Substitutions in a minibinder against a bacterial GNAT family N-acetyltransferase

The target was a bacterial GNAT family N-acetyltransferase: MHLRPAGPDDAPALARLSGEFGYSEEVAPLRERLFALLRQADQTLWLAEEDGEVLGWMNARINHQLESPPHAEITGLVVTAQRRSQGIGAALVAQAEHWARERGLGELRVRSRLERTLAHAFYRRQGYAELKSQRCFGKAL

The starting design was a minibinder of 92 residues: GNSDPSIEEVLELFVEFLEEKAKDLSDDTLDDIFLSLEQAYDRGKFKNMKDVFKKIGKNAGLLSKKLMQEFKEAYEEKFGESEEFFEIFNKQ

Here is the predicted structure of the unmutated complex.
């Protein structure tokens, strides 16, 4: 297994990985979102790959805020359940940490669903500590 | 109601069990198991307790038979016997 940045041609493999979790997604809409992400200087998208097969991905960004210094945030982490190479999730998280350090950021955050004990185990083992709980409100426009 | 464990309670017991008792597993194996459980939960893959027991059973390929027997005992001590768990666990 090795890690590499995502490229424009990865949309079919990323769509297939989304389908693995019970959701079928058309390649064209995912490709458009991939292209938009790849153009953003404050975002990164990395893949784990083995024998030409994409096994997982990680998306991170820089959050800019008016009242505090910027920090990095993992916004997505997905690893295949079908062809396990041990340590894929940890390797992808380490890549996000490396990316953030190279940009001079002193903190990397990740959000997990409220009241999720399982998310604490994986991220605790990566050295993350709970900062806060938040509610998320939405409205369709 | 309160006599049966929730999906979250059973998954939490399994995670705590592995953190405490699975000293023979590598960090990479534990990380893979914990992330796999999180992904399944976040993606709505656990619709009932049978799904939970199947997921734990699939991880049996990463755990020794002795360790899975110890988990079965920990489960029974906390929640009592479960016919679904015995059926799925014995179909290894």
């Amino acid at each position: 297994m090795h890690l590499r940045p995502a490229g424009p041609d990865d949309a079919p493999a990323l769509a297939r990985l989304s389908g693995e979790f019970g959701y079928s997604e058309e390649v064209a809409p995912l490709r458009e979102r991939l292209f938009a992400l790849l153009r953003q200087a404050d975002q990164t998208l990395w893949l784990a790959e083995e024998d030409g097969e994409v096994l997982g991905w990680m998306n991170a960004r820089i959050n800019h805020q008016l009242e505090s210094p910027p920090h990095a945030e993992i916004t997505g982490l997905v690893v295949t359940a079908q062809r396990r190479s041990q340590g894929i999730g940890a390797a992808l998280v380490a890549q996000a940490e490396h990316w953030a350090r190279e940009r001079g950021l002193g903190e990397l955050r990740v959000r997990s669903r409220l009241e999720r004990t399982l998310a604490h185990a994986f991220y605790r083992r990566q050295g993350y500590a709970e900062l806060k709980s938040q509610r998320c409100f939405g409205k369709a426009l | 109601g309160n006599s049966d464990p929730s999906i979250e309670e059973v998954l939490e017991l399994f995670v705590e069990f592995l953190e405490e008792k699975a000293k023979d597993l590598s960090d990479d194996t534990l990380d893979d198991i914990f992330l796999s459980l999180e992904q399944a939960y976040d993606r709505g893959k656990f619709k009932n307790m049978k799904d939970v027991f199947k997921k734990i059973g699939k991880n049996a390929g990463l755990l020794s038979k002795k360790l899975m027997q110890e988990f079965k005992e920990a489960y029974e001590e906390k929640f009592g016997e479960s016919e679904e768990f015995f059926e799925i666990f014995n179909k290894q």

The site comprised the target's strand from Leu77 to Val79, the following loop through Gln86 and Gly87, a helix spanning Thr117 to Gln126, and loops carrying Phe21, Arg113 and Arg116. The binder laid its second helix across this surface, while its first helix met the target around Thr117, Leu118 and Arg124. All structures and effects on binding described here were computed, and none was tested experimentally. Each candidate was made from, and compared with, the best design so far, called the template.

Introduced into the starting binder, Q39P was a predicted setback for binding. Gln39, in the second helix, had rested against target Phe21, Val78 and Val79 and hydrogen-bonded to the Val79 backbone. Proline kept only the Phe21 contact, and the binder shifted, making some new contacts but losing the salt bridge from its Glu19 to target Arg124. Both the missing hydrogen bond and proline's tendency to distort helices may have contributed.

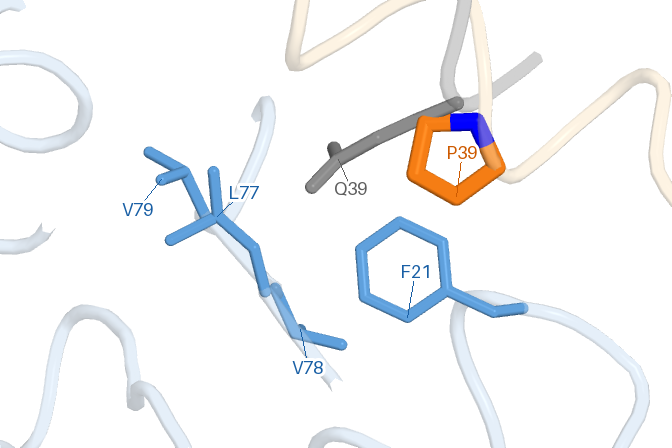
Q39P is shown with the old side chain in gray, the new one in orange, and target Phe21, Leu77, Val78 and Val79 in blue. The close-ups each come from a single predicted structure, whose polar contacts are dashed; the description keeps to bonds found in a majority of the models.

What D27Y did to modeled binding was weaken it. Asp27, early in the second helix, had held target Arg125 through a salt bridge and a backbone hydrogen bond. The tyrosine candidate could not be placed reliably, so its contacts were unknown, but removing a negative charge beside that arginine was a likely cause.

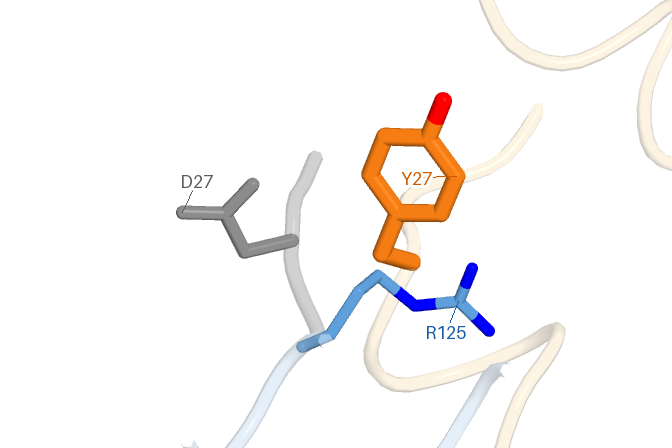
D27Y is shown beside target Arg125.

After the paired substitutions L35P and Q39Y, the interface was predicted to be far less stable. Binder Leu35 had occupied a hydrophobic patch formed by target Leu77, Val79 and Phe122, one helical turn from Gln39 and its bond to the strand. No dependable arrangement emerged for the candidate. A mid-helix proline and a bulky ring in place of glutamine could each have done harm, and their effects could not be separated.

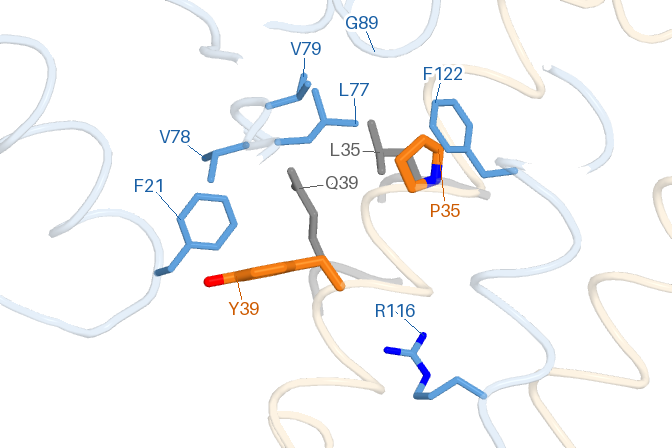
L35P and Q39Y are laid onto the earlier design's pose, near target Phe21, Leu77, Val79 and Phe122.

What E38W produced was essentially unaltered predicted binding, and the template stayed the same. Glu38, in the second helix, had touched target Ala119. Tryptophan kept that contact, reached target Leu114 and Tyr123, and hydrogen-bonded to Ser112. There was apparently room for a large ring, though the contacts did not explain why it brought no benefit.

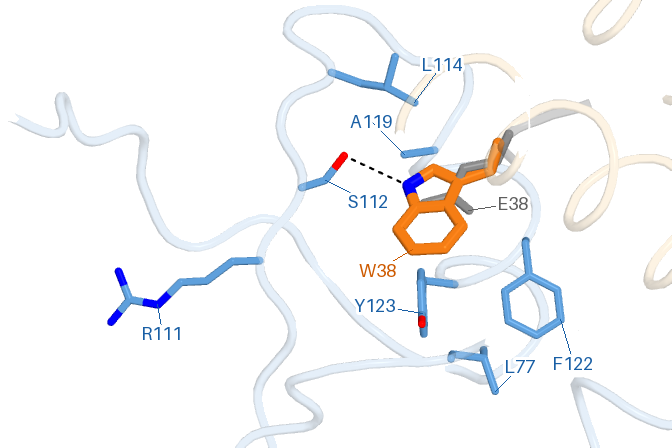
E38W is shown among target Ser112, Leu114, Ala119 and Tyr123.

The substitution D31I was a large setback for computed binding. Binder Asp31 had lain against target Phe122 while forming a salt bridge with Arg125 and a hydrogen bond with Gln126. Isoleucine could supply neither polar interaction, which probably explained why the candidate had no well-defined position on the target.

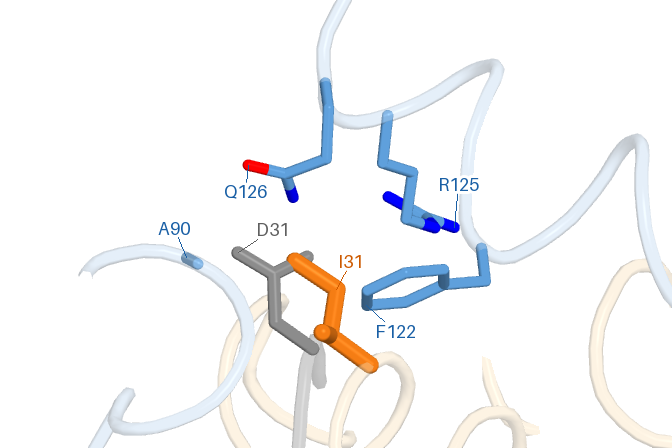
D31I is shown with target Phe122, Arg125 and Gln126.

The effect of L30I on predicted binding was to strengthen it, and this candidate became the template. Leucine and isoleucine both leaned on target Arg125 from the second helix. The contacts changed two turns away, where binder Glu38 gained a salt bridge to target Arg116 and packing against Arg116 and Leu118. Isoleucine, branching closer to the backbone, may have subtly adjusted how the helix sat.

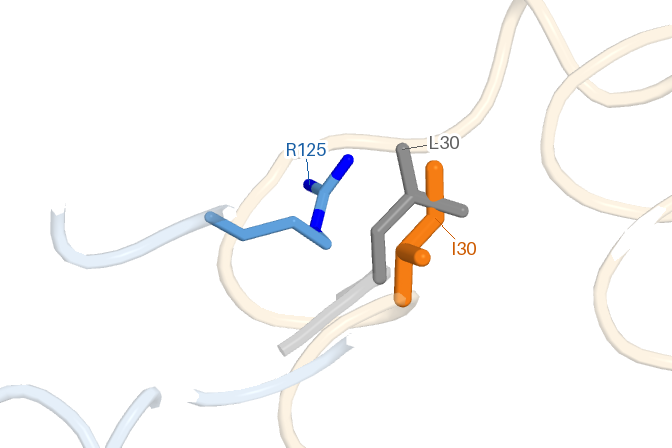
L30I is shown against target Arg125.

With K45W, the modeled interface was far less stable. In the new template, Lys45, in the loop after the second helix, lay against target Phe21 and hydrogen-bonded to its backbone. Tryptophan only grazed target Glu20 and Phe21. Binder Glu38 and Tyr41 also exchanged target Arg116 for Leu114, breaking the Glu38 salt bridge, so the damage seemed to extend beyond the loop.

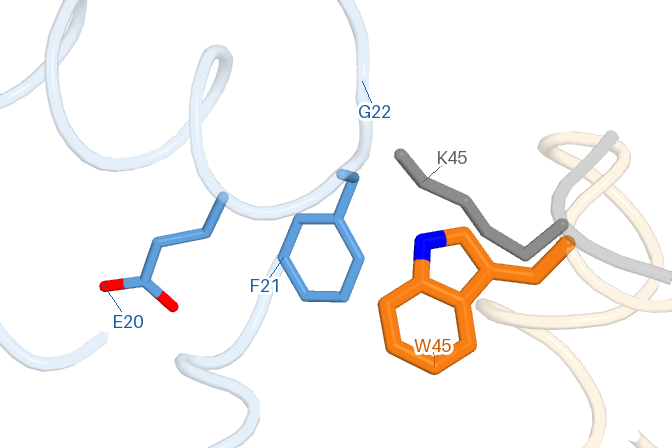
K45W is shown near target Glu20, Phe21 and Gly22.

E19T produced weaker predicted binding. Glu19, in the first helix, had originally paired with target Arg124, but in this template it only brushed Ala121 and Arg124. Threonine made no persistent contact. So small a change explained little, although a longer-range attraction to the arginine may have been lost.

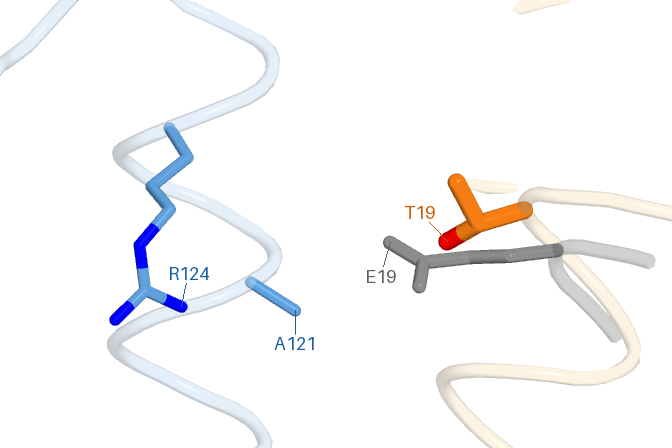
E19T is shown with target Ala121 and Arg124.

Introduced late in the second helix, D42T was a large predicted setback. Binder Asp42, initially paired with target Arg113, formed a salt bridge with Arg116 in this template. Threonine still touched Arg116 but could not complement its charge, which suggested that the ion pair mattered more than contact alone.

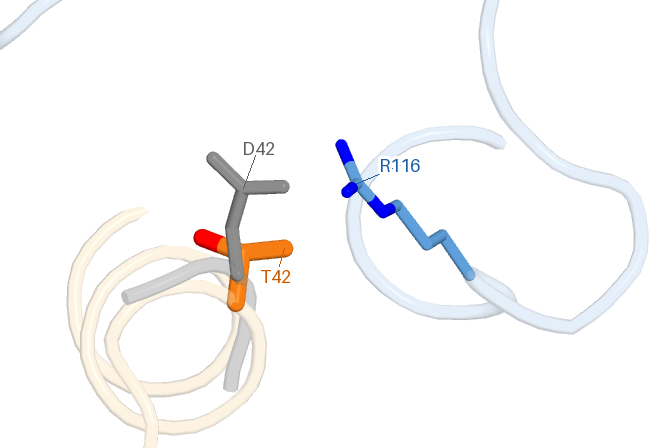
D42T is shown beside target Arg116.

What D31Y did to computed binding was weaken it greatly. The substitution removed the binder aspartate that joined target Phe122, Arg125 and Gln126, and again no reliable placement was found. Even a ring bearing a hydroxyl was no replacement, pointing, as isoleucine had, to a need for a compact carboxylate here.

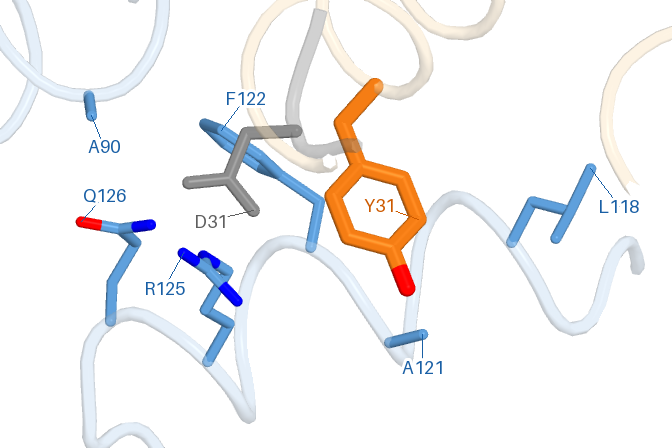
D31Y is shown among target Phe122, Arg125 and Gln126.

The interface after E38G was predicted to be less stable. Binder Glu38 had contacted target Leu118 and Ala119 and paired with Arg116, whereas glycine scarcely reached Leu118. A new contact between binder Tyr41 and target Glu115 did not make up the difference. Deleting the side chain probably cost both interface contact and helix stability, since glycine makes a backbone more flexible.

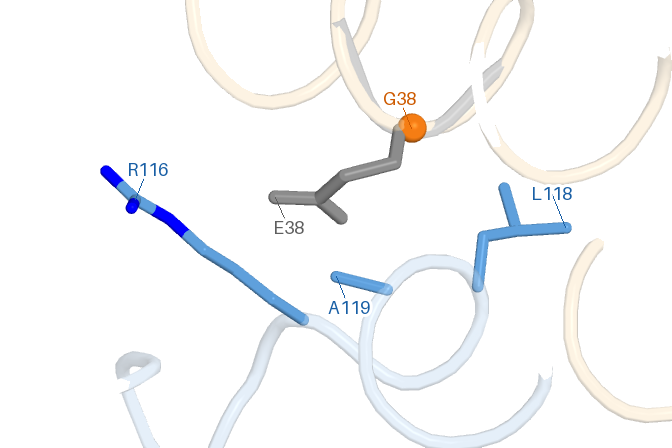
E38G is shown with target Arg116, Leu118 and Ala119.

What K45L produced was weaker modeled binding. Leucine preserved the binder loop's packing against target Phe21 but could not donate lysine's hydrogen bond to the backbone. Both replacements at this position had lost that bond, and leucine's retained packing might explain why it suffered less than tryptophan.

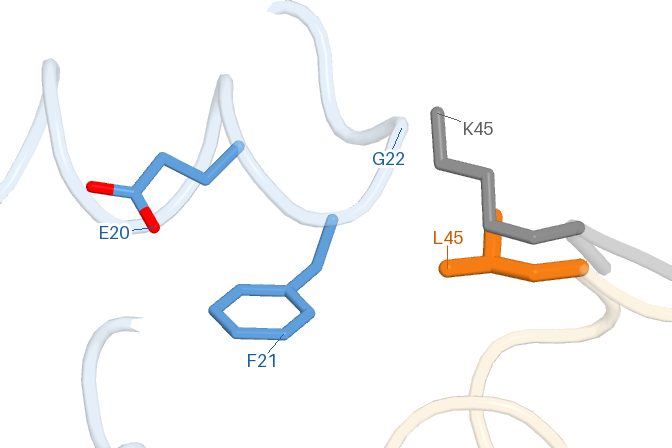
K45L is shown near target Glu20, Phe21 and Gly22.

Introduced together, E38M and R43A were about neutral for predicted binding and were not kept. Methionine gave up the salt bridge to target Arg116 and only skimmed Ala119. Alanine, at the end of the second helix, still met target Phe21 but lost Arg43's packing and backbone hydrogen bond with Tyr23. The contacts did not explain this tolerance, though both new residues suit helices and might have offset the losses.

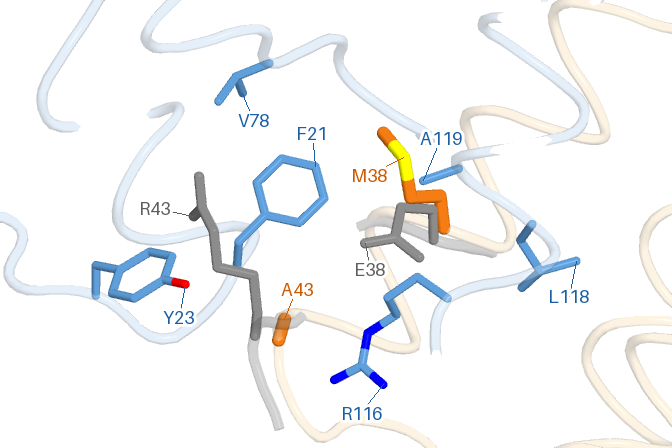
E38M and R43A are shown with target Phe21, Tyr23, Arg116 and Ala119.

What D28N and K58E together did to predicted binding was strengthen it, and both joined L30I in the template. Asp28, in the second helix, had sat against target Gln86 and Gly87, and asparagine extended that contact to Ser85. In the third helix, Lys58 had made no lasting contact, while glutamate lightly touched target Arg84. A neutral amide may have suited the loop better, or the charge reversal may have favored approach to the arginine, but neither substitution was tried alone.

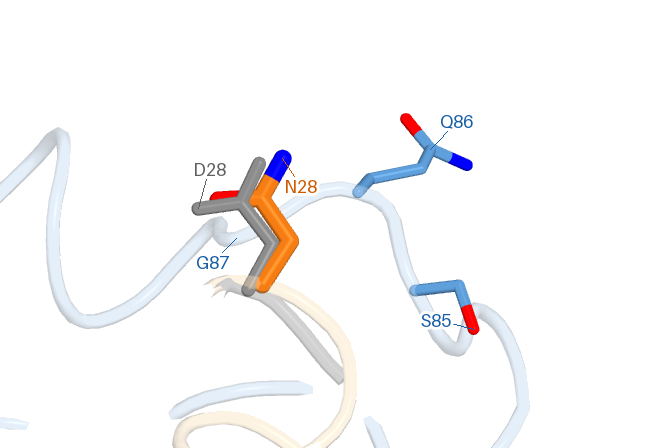
D28N is shown against target Ser85, Gln86 and Gly87.

After N28Q, the computed interface was less stable. Glutamine retained target Gly87 but lost Ser85 and Gln86, although binder Asp32 gained a contact with target Arg84. The amide was the same, so the extra methylene probably made the side chain too long to lie snugly along this loop.

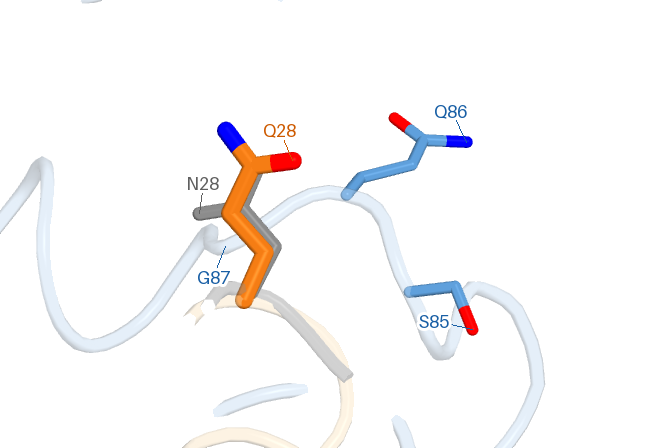
N28Q is shown against target Ser85, Gln86 and Gly87.

E8D combined with E38R produced weaker predicted binding. In the first helix, binder position 8 merely exchanged a faint contact with target Glu115 for one with Arg116. Arg38 hydrogen-bonded to target Ser112 and the backbones of Arg111 and Ala119, and touched Tyr123. However, the Glu38 salt bridge to Arg116 disappeared, binder Tyr41 and Asp42 stopped packing against that arginine, and binder Val15 lost target Ala121. Disruption around Arg116 plausibly outweighed the new bonds, though E8D could have contributed.

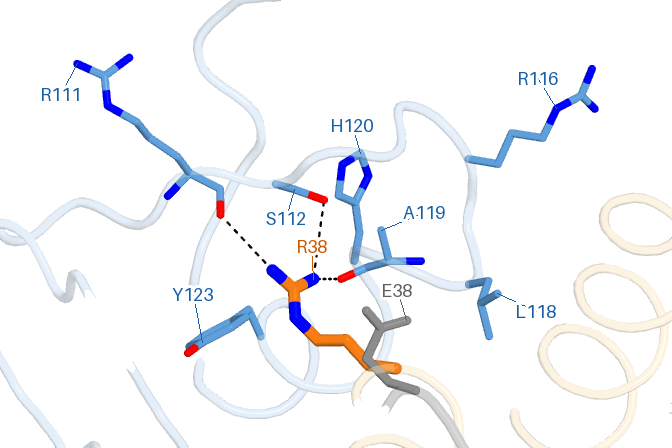
E38R is shown among target Arg111, Ser112, Arg116, Ala119 and Tyr123.

Introduced into the first helix, L11F was an improvement for modeled binding and was carried forward. Both side chains rested on target Leu118, and the broader aromatic ring may have covered it more fully. The contacts alone did not show why it helped, since the only other changes were lost packing of binder Asp32 on target Ser85 and of binder Asp42 on target Arg116.

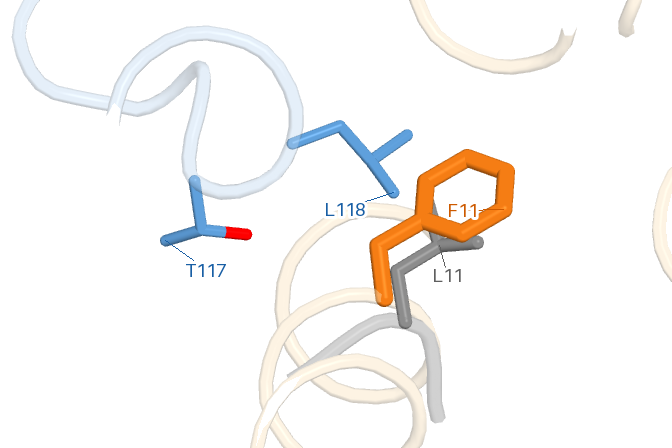
L11F is shown beside target Thr117 and Leu118.

That candidate, carrying L11F, D28N, L30I and K58E, was the best overall. It was predicted to bind far better than the starting design, with a confidently modeled interface.

Its sequence was: GNSDPSIEEVFELFVEFLEEKAKDLSDNTIDDIFLSLEQAYDRGKFKNMKDVFKKIGENAGLLSKKLMQEFKEAYEEKFGESEEFFEIFNKQ

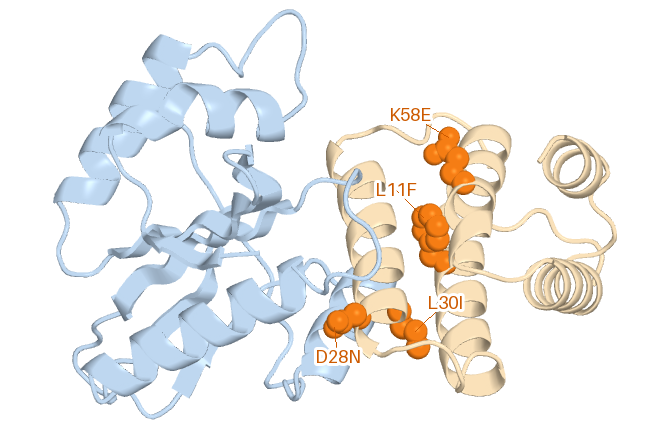
The final complex is shown with the target in pale blue, the binder in pale orange, and side chains that differ from the start as orange spheres.

The predictions favored a binder helix with acidic residues toward both ends and a hydrophobic middle. Binder Asp27 and especially Asp31 served target Arg125, while Asp42 and Glu38 paired with target Arg116. Between them, binder Phe34, Leu35 and Leu37 covered nonpolar surface, although none was varied alone, and Gln39 bonded to the backbone of target Val79. Around that core, the favored binder residues were phenylalanine at 11 over target Leu118, isoleucine at 30 against target Arg125, and asparagine at 28 together with glutamate at 58 beside the target's Arg84 to Gly87 loop.

Binder Glu19 and Lys45 were preferable to their replacements, though neither figured among the final contacts. Position 38 was more permissive, accepting tryptophan, or methionine alongside R43A, but faring worse with glycine, or with arginine alongside E8D. The predictions disfavored proline or glycine in the contact helix, lengthening the amide at 28, hydrophobic residues at 45 and, in particular, giving up the carboxylates at 31 and 42.